Biochemist: How does a binder cover a helical surface where methionines, valines and leucines lie among charged and polar groups? Burying the greasy side chains usually pays, but taking water away from their neighbours has a cost. Our target is a DUF305 domain-containing protein from Caulifigura coniformis.

Its sequence is: MVKSMSEMNDMMAKHLGKKDPEFEKRFIDLMIPHHEGAVVMAQQALKEANRPELKKMAEEIIAAQEKEIEQLKKWRRDWYGQKQP

The starting minibinder, 93 residues long, is: SDNAPPSADMKEMLKAQVPQFAAQLKQMKKDAKSAKAKNYVRRAKKVWKEIDREVSRLFTDPGARNGDVNEIMQLISEYNSFVKKHNKVVLAE

Predicted structure:
Amino acid sequence: MVKSMSEMNDMMAKHLGKKDPEFEKRFIDLMIPHHEGAVVMAQQALKEANRPELKKMAEEIIAAQEKEIEQLKKWRRDWYGQKQP
Amino acid sequence: SDNAPPSADMKEMLKAQVPQFAAQLKQMKKDAKSAKAKNYVRRAKKVWKEIDREVSRLFTDPGARNGDVNEIMQLISEYNSFVKKHNKVVLAE
Repeated sequence: MVKSMSEMNDMMAKHLGKKDPEFEKRFIDLMIPHHEGAVVMAQQALKEANRPELKKMAEEIIAAQEKEIEQLKKWRRDWYGQKQP
Repeated sequence: SDNAPPSADMKEMLKAQVPQFAAQLKQMKKDAKSAKAKNYVRRAKKVWKEIDREVSRLFTDPGARNGDVNEIMQLISEYNSFVKKHNKVVLAE
């Protein structure tokens, strides 16, 4: 059963949890798909919305969220990307 | 934490997303006119099948852990990246 967005946010925060050696990796791994979902929603707004003000906001959301995704992916690679032998 | 079992609420949330992604794929297929857009639909569907399999394993494998949830989130990111690329192609058409 699909729960409200508020319940989903609470659940993700509980999964993120408290400080431990893997906290920052969990943060990145949760935030990237979250941001990508926001981009997909904004793309749908570009397709379906009539009001130019909303379309402009959707474009700004895409640009900002893509920058954050790029940064998160860079940190993911830099901090965790090397393989152990 | 990563070695703790996933909560029932987390498993149910992930399970609920699988059919939503399937509905999204169906709409993407309807929107895809170019070979490039159709290729992204196929790649997204392949990842969706992996997500479905791994989410089901959270319910059937007593050894499932929060680390498995983290891996499913990485698959969701890969799926979403193909959706974004598909939508970008379709919007440019």

Structural biologist: We can weigh that one replacement at a time, each against the reference, meaning the best design so far. The interfaces are model-generated and the effects on binding are predicted from them, so nothing here is measured.

Biochemist: The first step is Asp2→Lys, in a binder loop. What happens?

Structural biologist: It scores about level with the reference. Asp2 forms a salt bridge with target Arg26 but lies against the negative Glu22. Lysine loses the bridge and only grazes Glu22, so perhaps an attraction and a repulsion disappear together.

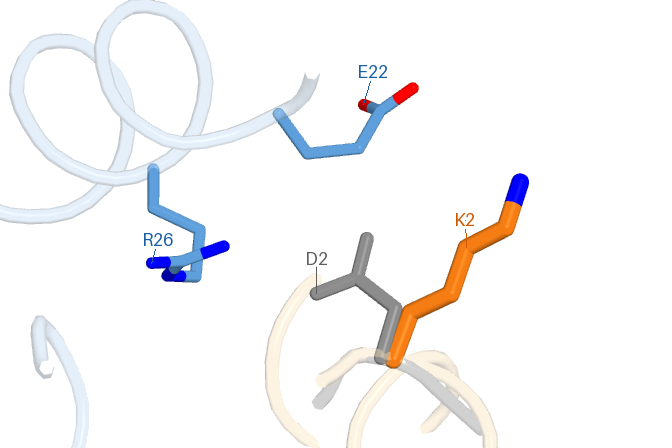
Asp2→Lys near target Glu22 and Arg26, with the old side chain gray, the new one orange and target residues blue. Throughout, dashed lines are the polar contacts of just the one model drawn; the text follows the consensus of the predictions, so the two can differ.

Biochemist: And a neutral residue there, Asp2→Asn?

Structural biologist: Predicted binding is essentially unchanged. Asparagine hydrogen-bonds to target Glu22 and Arg26, and binder Asn70 now rests on Arg26. These contacts seem only to match what aspartate offers, and Asp2 stays.

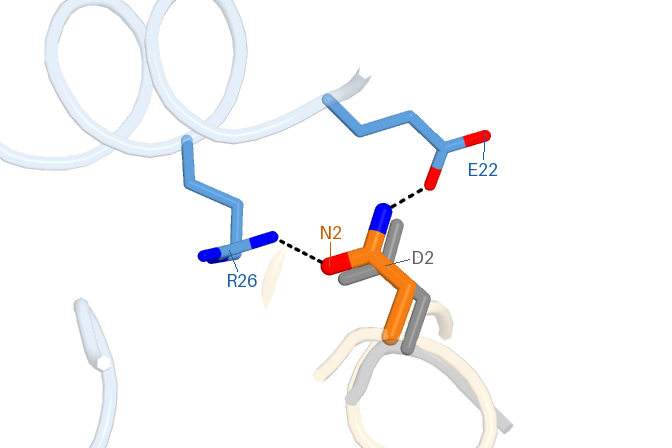
Asp2→Asn beside target Glu22 and Arg26.

Biochemist: What about Ser77→Tyr, in the binder's third helix?

Structural biologist: That is a large predicted loss. Serine sits against target Pro33 and hydrogen-bonds to Glu36. The tyrosine design cannot be placed reliably on the target, so crowding by the big ring is only an inference.

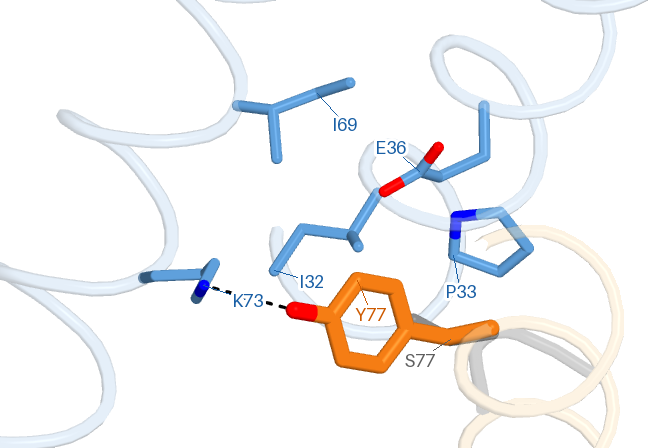
Ser77→Tyr with target Ile32, Pro33, Glu36, Ile69 and Lys73.

Biochemist: How does Asp9→Glu fare, in the first helix?

Structural biologist: The model finds little difference. Either acid leans on target Met11, and the extra methylene reaches no new partner.

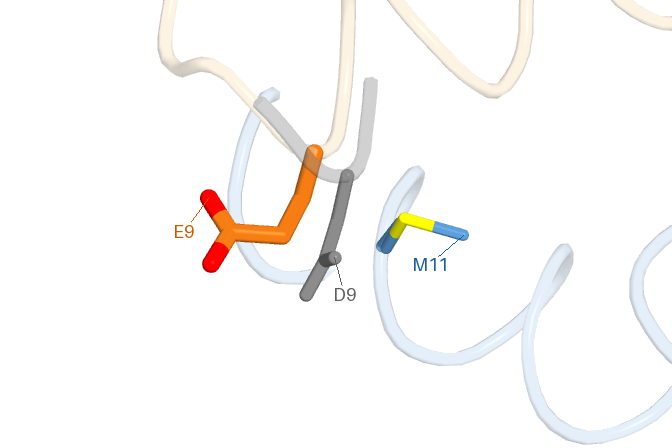
Asp9→Glu next to target Met11.

Biochemist: Back in the third helix, what does Lys84→His do?

Structural biologist: The design is far less likely to bind, by the model. Lysine lies along target Glu36 and Val39 and forms salt bridges with Glu36 and Glu66, while its backbone hydrogen-bonds to Gln43. Histidine yields no trustworthy arrangement. Its polar, mostly uncharged ring may supply neither the charge pairing nor suitable packing.

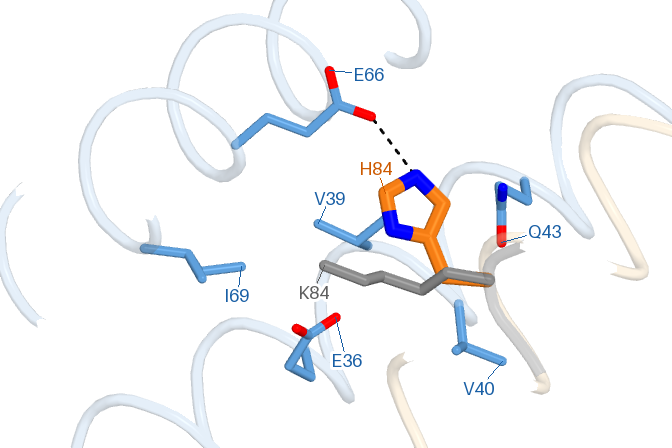
Lys84→His among target Glu36, Val39, Val40, Gln43 and Glu66.

Biochemist: And Ser81→Asn, one turn earlier?

Structural biologist: It is computed to be neutral. Serine just brushes target Glu36, and asparagine makes similarly faint contact with Glu36 and Lys73.

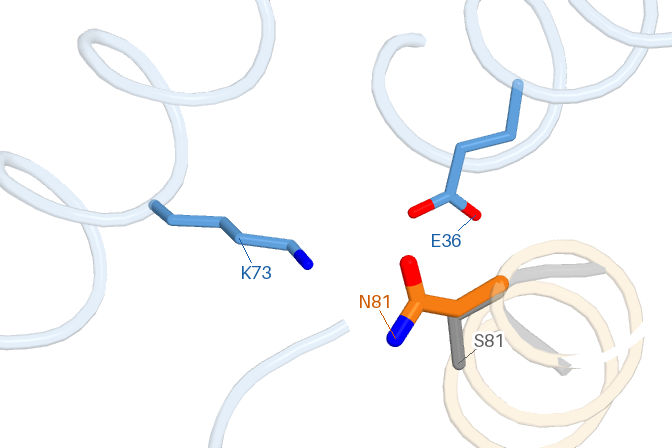
Ser81→Asn near target Glu36 and Lys73.

Biochemist: What comes of Met13→Trp, in the first helix?

Structural biologist: There is no clear predicted gain or loss. Methionine nestles against target Met8, Met11 and Met12. Tryptophan keeps the first two and loses Met12, so the larger side chain engages no new part of this greasy patch.

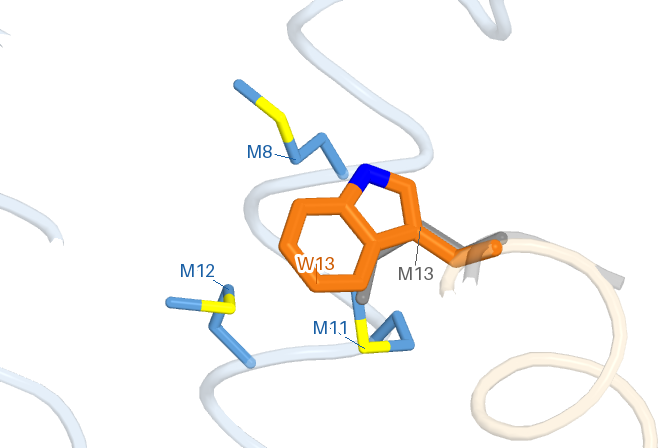
Met13→Trp with target Met8, Met11 and Met12.

Biochemist: Further along that helix, Gln24→Met?

Structural biologist: It scores about the same as the reference. Both side chains scarcely reach target Val40, probably too little for the added hydrophobicity to matter.

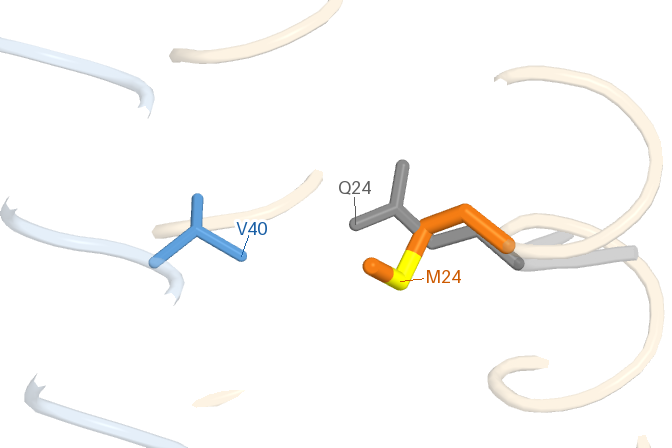
Gln24→Met near target Val40.

Biochemist: How about Asn87→Glu, in the third helix?

Structural biologist: That is computed to be strongly unfavorable. Asparagine rests on target Gln43 and hydrogen-bonds to it. With glutamate, the modelled complex is too uncertain to read. Added length or charge might disrupt a close polar fit.

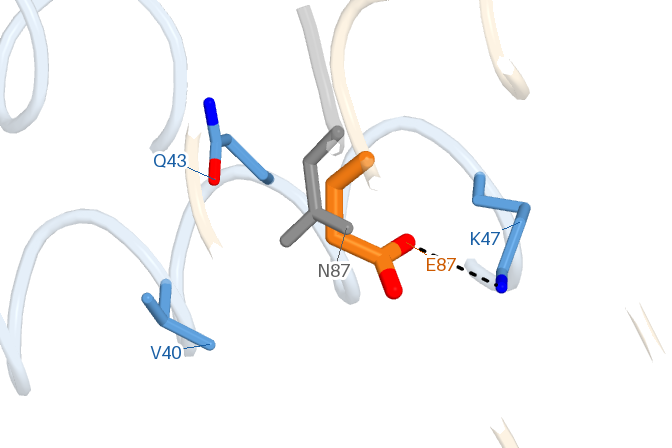
Asn87→Glu with target Val40, Gln43 and Lys47.

Biochemist: Returning to binder position 81, what about Ser81→Arg?

Structural biologist: The prediction hardly moves. A glancing contact with target Glu36 gives way to a positive charge near target Lys73. That might repel, but water may screen the pair.

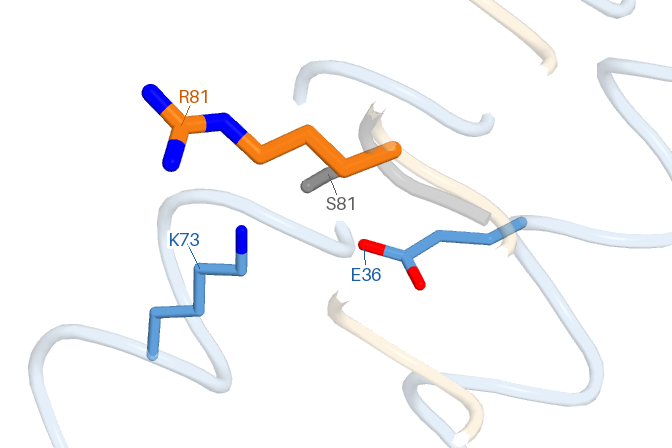
Ser81→Arg beside target Glu36 and Lys73.

Biochemist: And Ala16→Ser, in the first helix?

Structural biologist: The design is about as likely to bind, by the model. Alanine skims target Met1 and Val2, and serine skims Lys3, so neither really engages the start of the target chain.

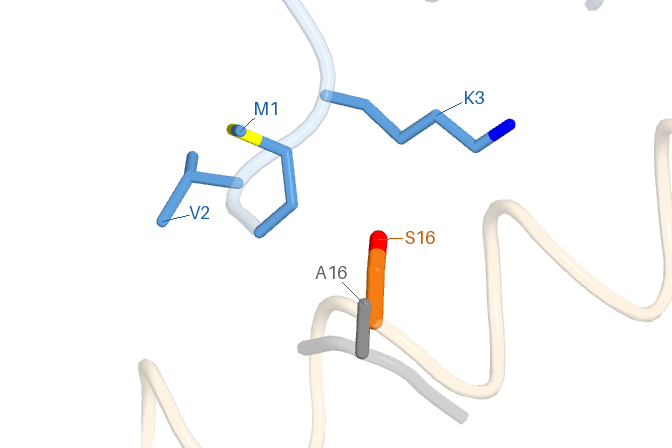
Ala16→Ser near target Met1, Val2 and Lys3.

Biochemist: What does Asn87→Leu do in the third helix?

Structural biologist: It scores below the reference, which is still the starting design. Leucine keeps the packing against target Gln43, but its side chain cannot hydrogen-bond. Since the two residues are similar in shape, this suggests that asparagine's amide matters.

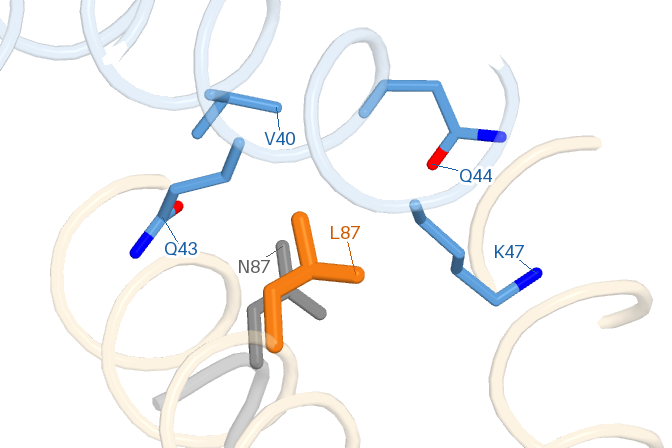
Asn87→Leu with target Val40, Gln43, Gln44 and Lys47.

Biochemist: And the same replacement two turns earlier, Asn80→Leu?

Structural biologist: This is a predicted gain, and the Leu80 design becomes the reference. Asparagine hydrogen-bonds to the backbone of target Pro33 and touches Glu36. Leucine packs against both, although that bond goes, as does the one from binder Ser77 to Glu36. Covering the proline ring and the glutamate's carbon stem apparently outweighs those bonds, which have to compete with water.

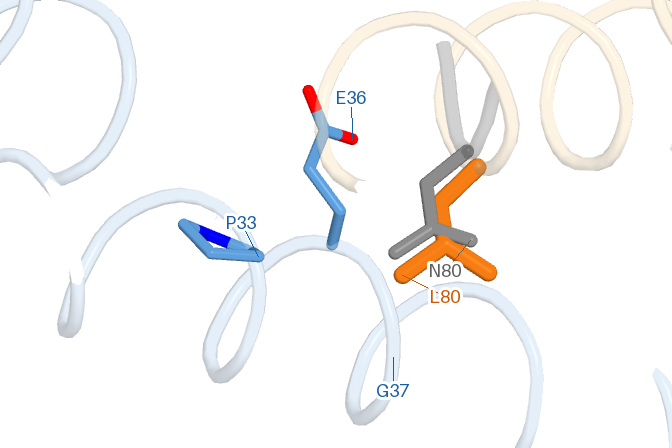
Asn80→Leu beside target Pro33, Glu36 and Gly37.

Biochemist: From there, how does Asp31→Asn fare, in the first helix?

Structural biologist: It scores on a par with the reference, so Asp31 stays. A salt bridge to target Lys47 becomes a hydrogen bond, which suggests that a neutral polar partner is enough.

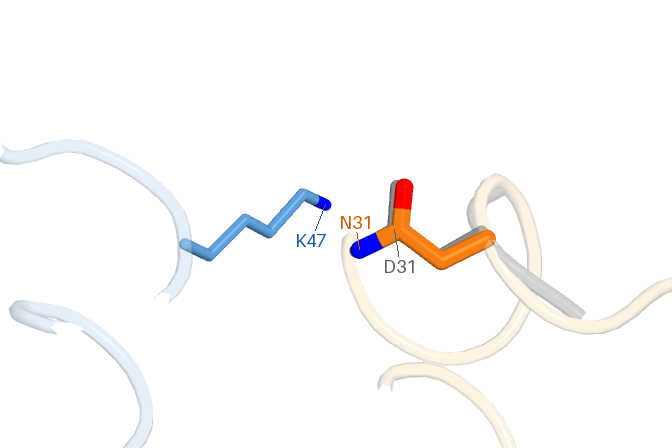
Asp31→Asn next to target Lys47.

Biochemist: What about Ser77→Asp, in the third helix?

Structural biologist: The design is less likely to bind, by the model. Serine in this reference simply rests on target Pro33. Aspartate adds contact with Ile32 and salt bridges to target Lys73 and Arg76, but brings its charge close to Glu36. Repulsion and the cost of dehydrating a carboxylate may exceed what the bridges return.

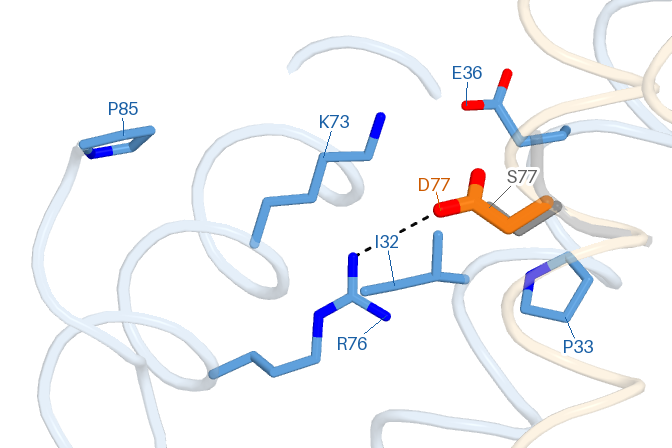
Ser77→Asp among target Ile32, Pro33, Glu36, Lys73 and Arg76.

Biochemist: One turn earlier on the binder, Met73→Phe?

Structural biologist: That is computed to be favorable, and Phe73 joins Leu80 in the reference. Methionine touches target Met12, Leu30 and Pro33. Phenylalanine here contacts only Leu30, while binder Gln17 gains contact with target Met8. A rigid ring may suit this nonpolar patch, but the contacts alone don't explain the gain.

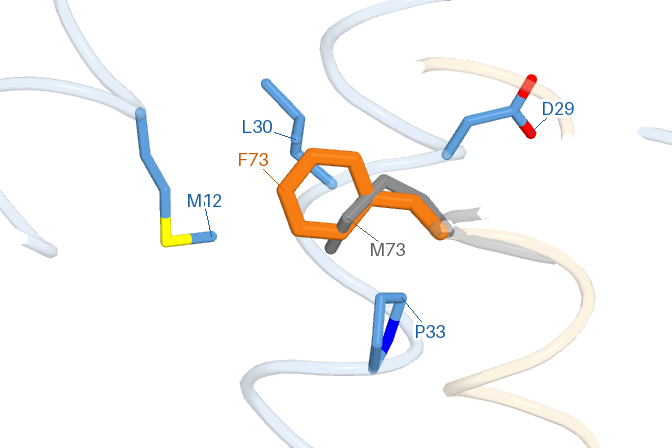
Met73→Phe with target Met12, Asp29, Leu30 and Pro33.

Biochemist: What happens with Lys84→Ile, on the same helix?

Structural biologist: It scores above the reference and is carried forward. Lysine's salt bridges to target Glu36 and Glu66 go, but isoleucine fits against Glu36, Val39 and Val40 and keeps the backbone bond to Gln43. Meanwhile binder Lys88 pairs with Glu66, and binder Ser77 regains its bond to Glu36. The gain plausibly comes from covering the valines while neighbours satisfy the acids.

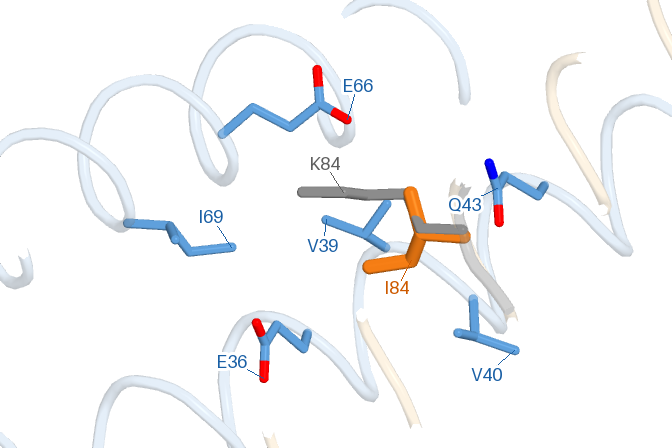
Lys84→Ile among target Glu36, Val39, Val40, Gln43 and Glu66.

Biochemist: And Ile84→Gln at that position?

Structural biologist: The predicted loss is large, so Ile84 stays. Glutamine keeps the contact with target Val39 and the backbone bond to Gln43, and adds a hydrogen bond to Glu66, but no longer lies against Glu36 or Val40. It seems to offer neither isoleucine's nonpolar coverage nor lysine's charge pairing.

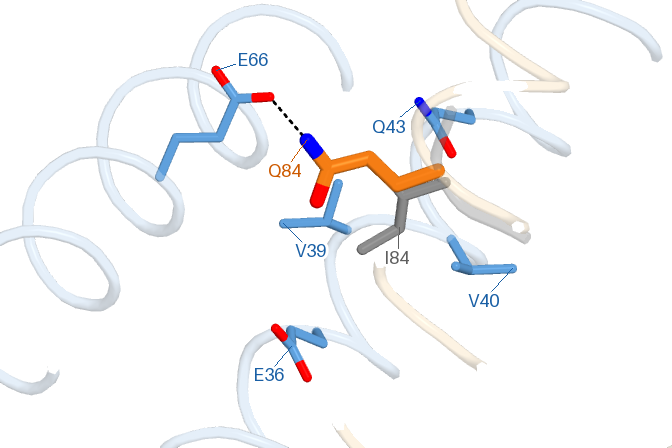
Ile84→Gln with target Glu36, Val39, Val40, Gln43 and Glu66.

Biochemist: Which design comes out best overall?

Structural biologist: The one carrying Asn80→Leu, Met73→Phe and Lys84→Ile. It is far more likely to bind than the start, by the model, and its interface is predicted with confidence.

Its sequence is: SDNAPPSADMKEMLKAQVPQFAAQLKQMKKDAKSAKAKNYVRRAKKVWKEIDREVSRLFTDPGARNGDVNEIFQLISEYLSFVIKHNKVVLAE

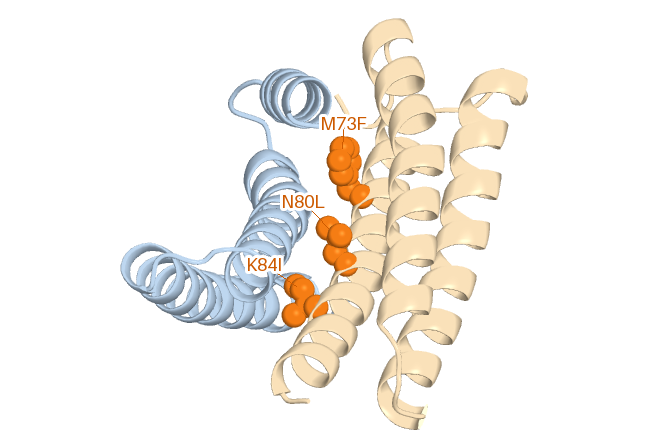
The whole final complex, with the target pale blue, the binder pale orange and side chains that differ from the start as orange spheres.

Biochemist: So what does this target want from a binder?

Structural biologist: The predictions favor a nonpolar stripe along the binder's third helix. In the final complex, aromatic Phe73 meets target Met12, Leu30 and Pro33, while aliphatic Leu80 and Ile84 cover target Pro33, Glu36, Val39 and Val40. Binder Val83 and Leu91 extend the stripe, though no step tests them. From the first helix, Met10 and Met13 lie over target Met8, Met11 and His15.

They also favor particular polar residues beside that stripe: a small, neutral Ser77 near target Glu36, and the amide of Asn87 facing target Gln43. Binder Lys88 supplies a counter-charge for target Glu66. Binder positions 2, 9, 13, 16, 24, 31 and 81 tolerate the replacements tried, without benefit.

The choices to avoid, by the model, are tyrosine or aspartate at 77, histidine or glutamine at 84, and glutamate or leucine at 87. An extra salt bridge or hydrogen bond is no guarantee of a predicted gain here. The predictions favor close nonpolar packing at binder positions 73, 80 and 84, with serine kept at 77 and asparagine at 87.